Interviewer: How does a small helical binder hold a surface that mixes charged side chains with exposed hydrophobic ones? That is the problem at this site on a thiol-disulfide isomerase/thioredoxin.

The target is: MSFRRTTFAVAALLLAATACSSGQQASESRQGQTGFVSGNGRVASFPPGERTAAPDFGGTTLDGKPWKLADAAGKVVVLNVWGSWCGPCREEAPAFGEAATELGSSVQFIGLNTRDLDTAAPKRFVEVFKIPYPSVYDPQGKLLLKFRGQKISASSIPSTLVIDKDGKVASRVLGPVTKQTLLGMVKDAG

The starting minibinder is: DDDDDDEEEDERLVKGFEKVQKELKRQGFANSPEYYDFMYRYLGDNQDPRVLLVAMQEFLRRNRR

Designer: It has to suit both kinds of chemistry. Every structure and binding effect here, however believable, is computed rather than measured.

Interviewer: The start is our first working design. What does E18Q/Y40K do to it?

Designer: Computed binding goes down, so neither substitution stays. In helix 2, Y40 lies against target W85 and hydrogen-bonds to target R90 and the S84 backbone. Lysine loses those interactions and puts a positive charge beside R90, a likely cost. Binder position 18 still touches target Q140.

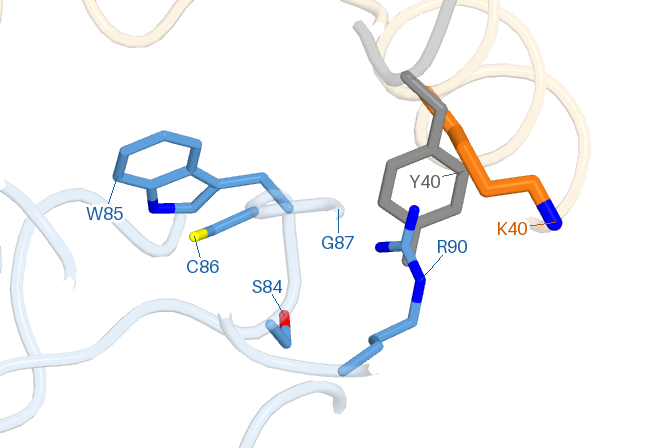
Y40K near target W85 and R90, with the old side chain gray, the new orange and target residues blue. These views use one predicted model apiece and draw its polar contacts as dashes; the text counts only contacts that most of the models share.

Interviewer: And E7F/R50P?

Designer: The pair is predicted to be harmless, but isn't adopted. In helix 1, phenylalanine gives up E7's salt bridge to target R148, suggesting that bridge is dispensable here. Position 50, in helix 3, has no lasting target contact either way.

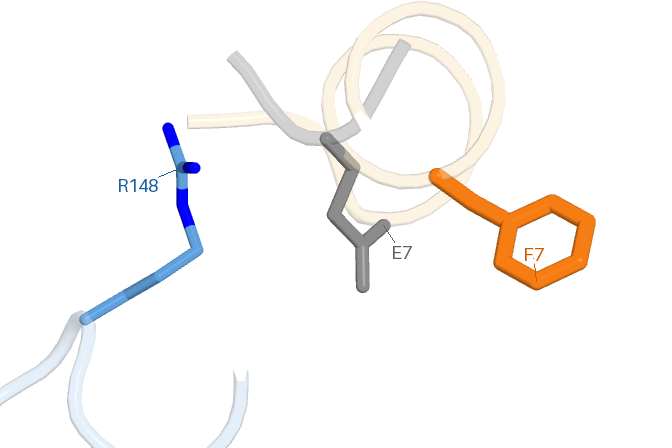
E7F beside target R148.

Interviewer: What about G44F/Q47I?

Designer: The modelled interaction gets stronger, and both loop substitutions enter the working design. The pose shifts, and where glycine only grazed target P88, F44 meets a largely hydrophobic patch including P88, I157 and P176, with a backbone hydrogen bond to I157. I47 trades glutamine's contacts for a backbone hydrogen bond to target S155. Either change could be responsible.

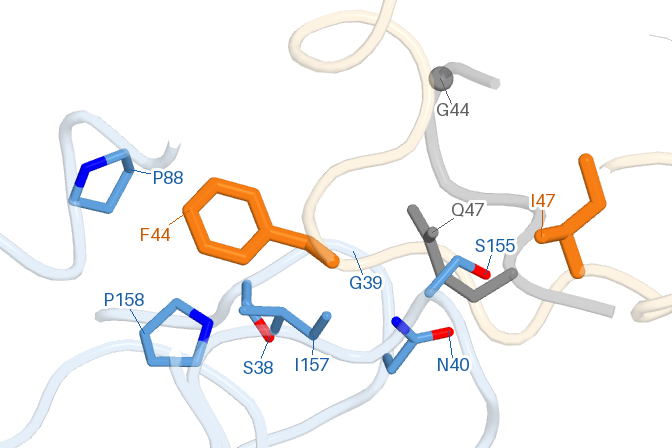
G44F/Q47I near target P88, S155 and I157, with the old binder overlaid on the new pose.

Interviewer: How does Q21F/Y36R compare with that?

Designer: It is computed to be very unfavorable and is dropped. In helix 1, F21 still touches target L117 but cannot make glutamine's hydrogen bond to the target P139 backbone. In helix 2, R36 loses tyrosine's contact with target W85. Both losses may matter.

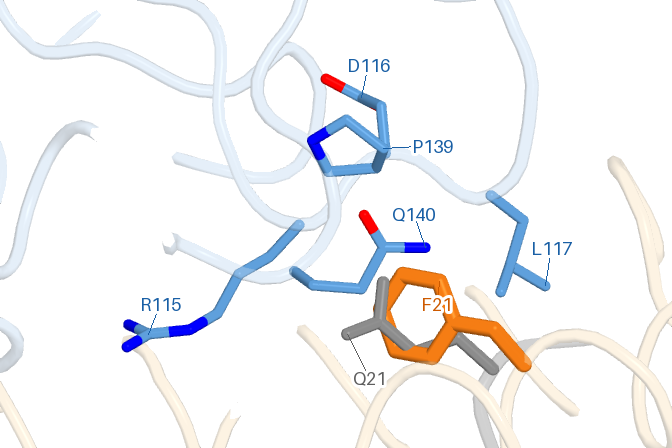
Q21F among target R115, L117 and P139.

Interviewer: Suppose the step is Y35F/N46Y.

Designer: Predicted binding falls, so the working design stands. Removing the hydroxyl from helix 2's Y35 removes its hydrogen bond to the target R115 backbone, while loop residue 46 loses one to target S153. The binder also moves, drawing F44 off part of its patch.

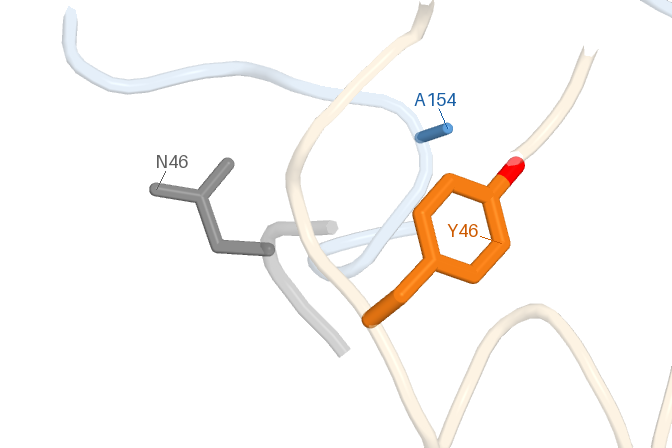
N46Y near target A154, with the old binder overlaid on the new pose.

Interviewer: What happens with F17V/N31A?

Designer: The modelled interaction weakens, and the pair is set aside. In helix 1, valine still reaches target R115 and Q140, though probably with less surface than the ring offers. The loop's A31 only brushes target A121, and in the shifted pose binder L24 and K25 leave target L117.

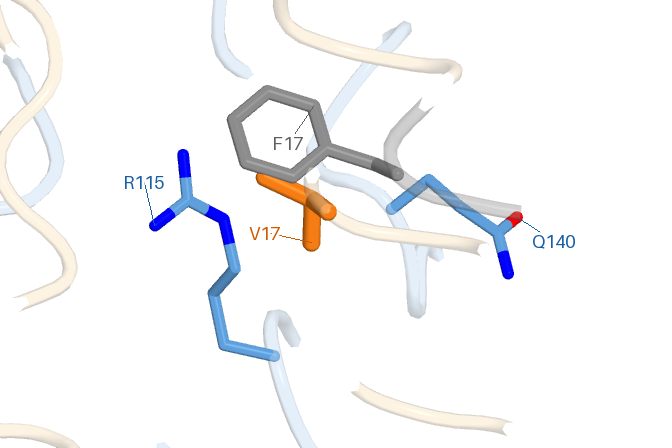
F17V beside target R115 and Q140.

Interviewer: And Y36N/L52H?

Designer: Computed binding goes up, and both are carried forward. N36 keeps tyrosine's contact with target W85, while H52 in helix 3 touches target R115 more lightly than leucine does. The pose adjusts and binder Q21 gains a hydrogen bond to target Q140, but other contacts disappear, so the gain has no clear explanation.

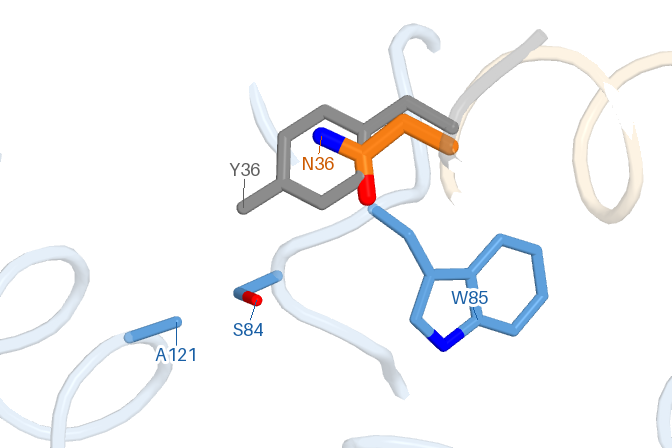
Y36N near target S84, W85 and A121.

Interviewer: Where does L24K/Y42D lead?

Designer: It is predicted to be harmful and isn't kept. In helix 1, K24 stays against target L117 and adds a salt bridge to D118. In helix 2, D42 loses tyrosine's faint contact with target S155. The binder sits differently altogether, so the new bridge can't be judged alone.

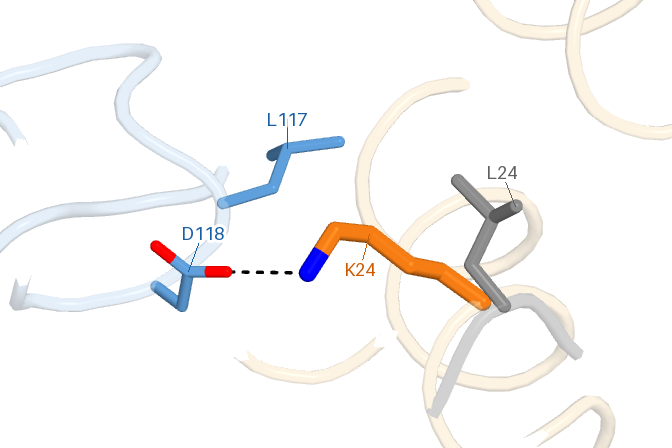
L24K beside target L117 and D118, with the old binder overlaid on the new pose.

Interviewer: What about K25G/F44G?

Designer: That is computed to be favorable and becomes the working design. Helix 1's position 25 largely lets go of target L117 and D118, and position 44, glycine again, leaves target P88. As the pose shifts, binder V14 gains contact with target G141 and L145, and binder E7 with target R148. Shedding bulk may let helix 1 settle better.

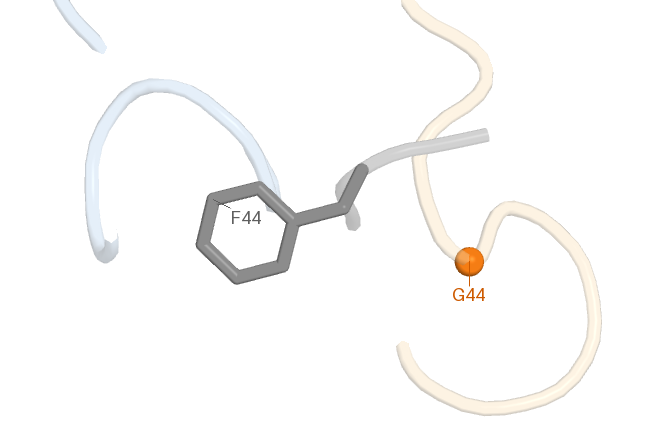
F44G, with the old binder overlaid on the new pose and no target residue near enough to draw.

Interviewer: How does E18R/L43K fare?

Designer: Computed binding drops sharply, so neither stays. Reversing the charge at helix 1's position 18 breaks a salt bridge to target K142. In helix 2, lysine loses L43's hydrophobic contact with target W85. Either could account for much of the drop.

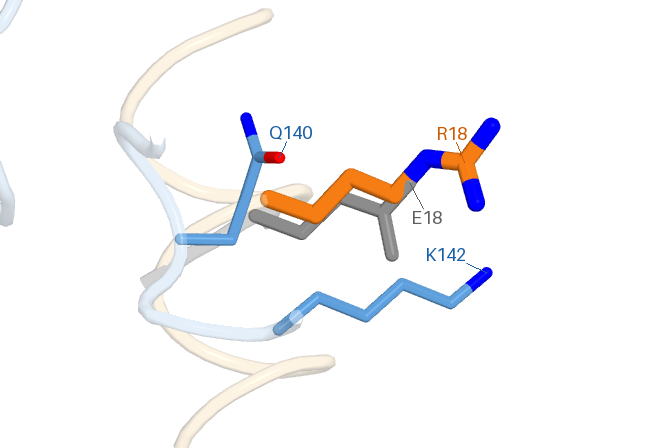
E18R beside target Q140 and K142.

Interviewer: And V51A/H52Q, in helix 3?

Designer: The modelled interaction gets much weaker, and the pair is discarded. Q52 preserves the hydrogen bond to target R115 but loses the contact histidine now makes with target W85, so the ring may matter. Binder position 51 has no stable target contact, though alanine could affect the fold.

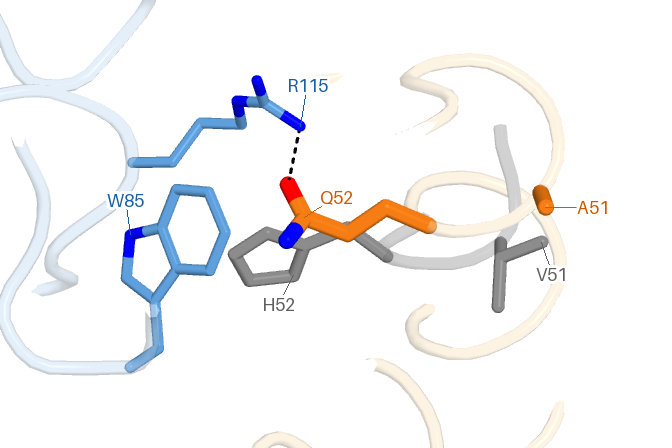
V51A/H52Q near target W85 and R115.

Interviewer: What does F29Y/N31K do?

Designer: Computed binding is essentially unchanged, and the working design stays. Either ring at loop position 29 only skims target L117. K31 loses asparagine's hydrogen bond to target R124 but retains the backbone bond to target D118 and contact with A120, which may suffice.

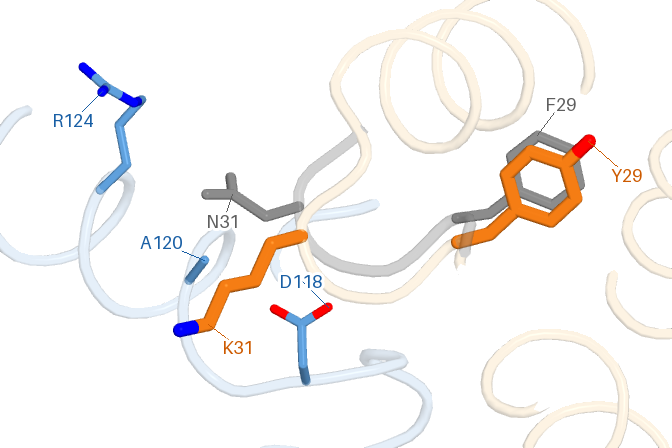
F29Y/N31K near target D118, A120 and R124.

Interviewer: And D10A/Y40H?

Designer: This step is predicted to be harmless, though it isn't adopted. In helix 1, alanine forfeits D10's salt bridge to target R148, and H40 makes only glancing contact with target R90. Binder Y40 already lacks its original hydrogen bonds in this pose, so there may be little to lose.

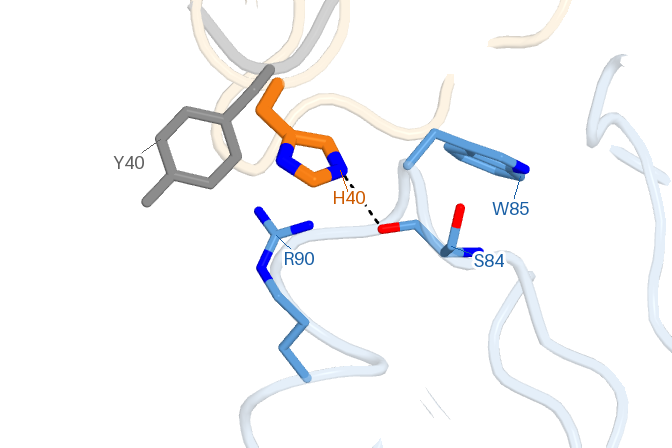
Y40H near target S84, W85 and R90.

Interviewer: What comes of E7D/F17L?

Designer: A large fall in computed binding, so both are left behind. D7 still forms the salt bridge to target R148, and L17 still touches target R115, so the contacts explain little. Since the step with valine at 17 also does worse, I suspect an aromatic face suits that arginine, but neither step isolates it.

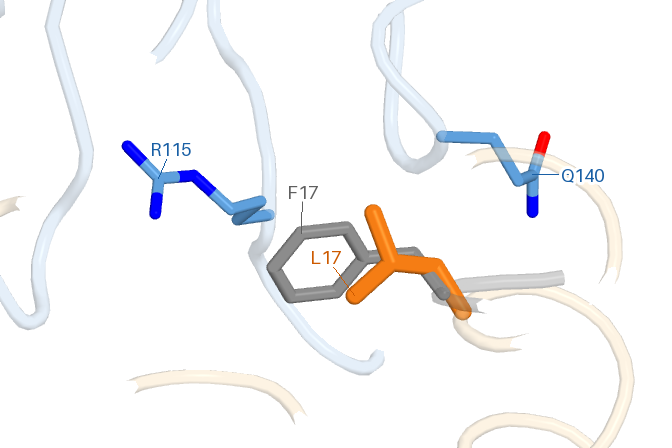
F17L beside target R115 and Q140.

Interviewer: How about L43S/D45E?

Designer: It is predicted to be very harmful and goes no further. Small, polar serine loses L43's contact with target W85. In the loop, E45 leaves target P88, although it also escapes the like charge of target E91. Both replacements of L43 accompany large losses, which points toward a need for hydrophobic contact there.

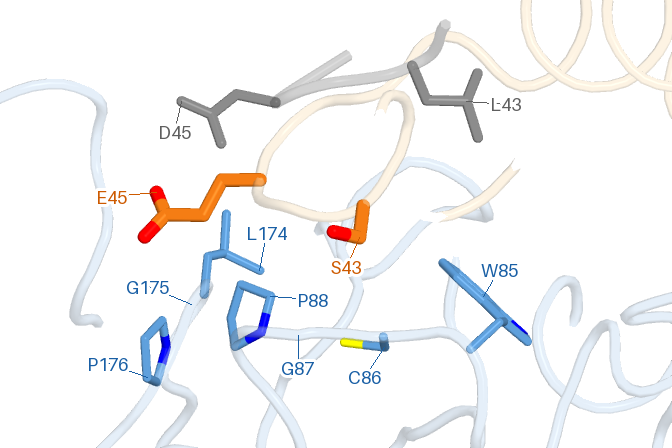
L43S/D45E near target W85 and P88, with the old binder overlaid on the new pose.

Interviewer: And E7D/P49Q?

Designer: The pair is computed to be strongly unfavorable and is rejected. Beforehand, binder E7 pairs with target R148, and P49 in helix 3 rests on target A154 and S155. Afterward, the binder's placement is too uncertain to describe contacts. Proline's rigidity may help position that helix.

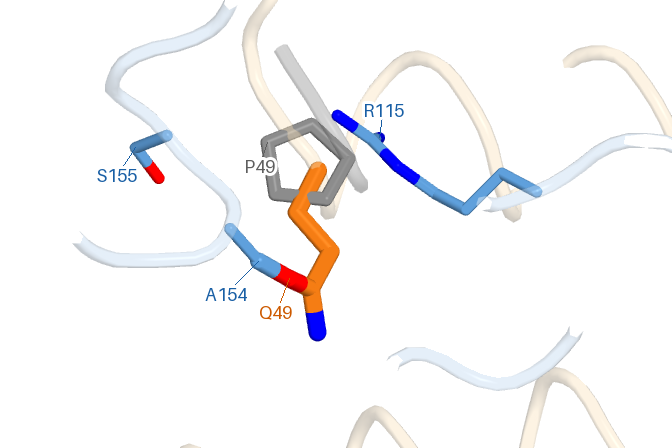
P49Q near target R115, A154 and S155.

Interviewer: Which design comes out best overall?

Designer: The one carrying K25G/Y36N/Q47I/L52H, with position 44 back at glycine. Its predicted binding is far stronger than the start's, and its interface is modelled with confidence.

Its sequence is: DDDDDDEEEDERLVKGFEKVQKELGRQGFANSPEYNDFMYRYLGDNIDPRVHLVAMQEFLRRNRR

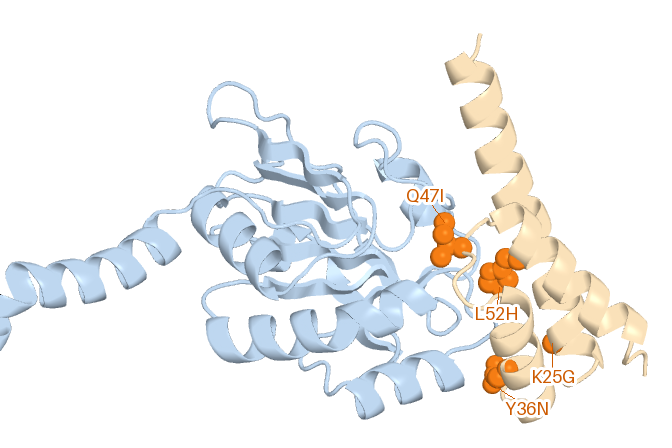
The final complex, with the target pale blue, the binder pale orange and side chains that differ from the start as orange spheres.

Interviewer: So what does this target want from a binder?

Designer: The predictions favor covering target W85 with hydrophobic L43 and I47 and the ring of H52, which also hydrogen-bonds to target R115. Along helix 1, they favor nonpolar V14 against target L145, aromatic F17 against target R115, acidic E18 opposite target K142, and Q21 donating a hydrogen bond to the target P139 backbone. Binder Y35 against target L117 and binder P49 against target A154 also look worth preserving.

They argue against polar replacements at binder position 43, aliphatic ones at 17, and positive charges facing target K142 or R90. Bulk at binder positions 25 and 44 appears unnecessary, and either salt bridge to target R148 seems individually expendable. Because the substitutions come in pairs, each single-position preference remains an inference.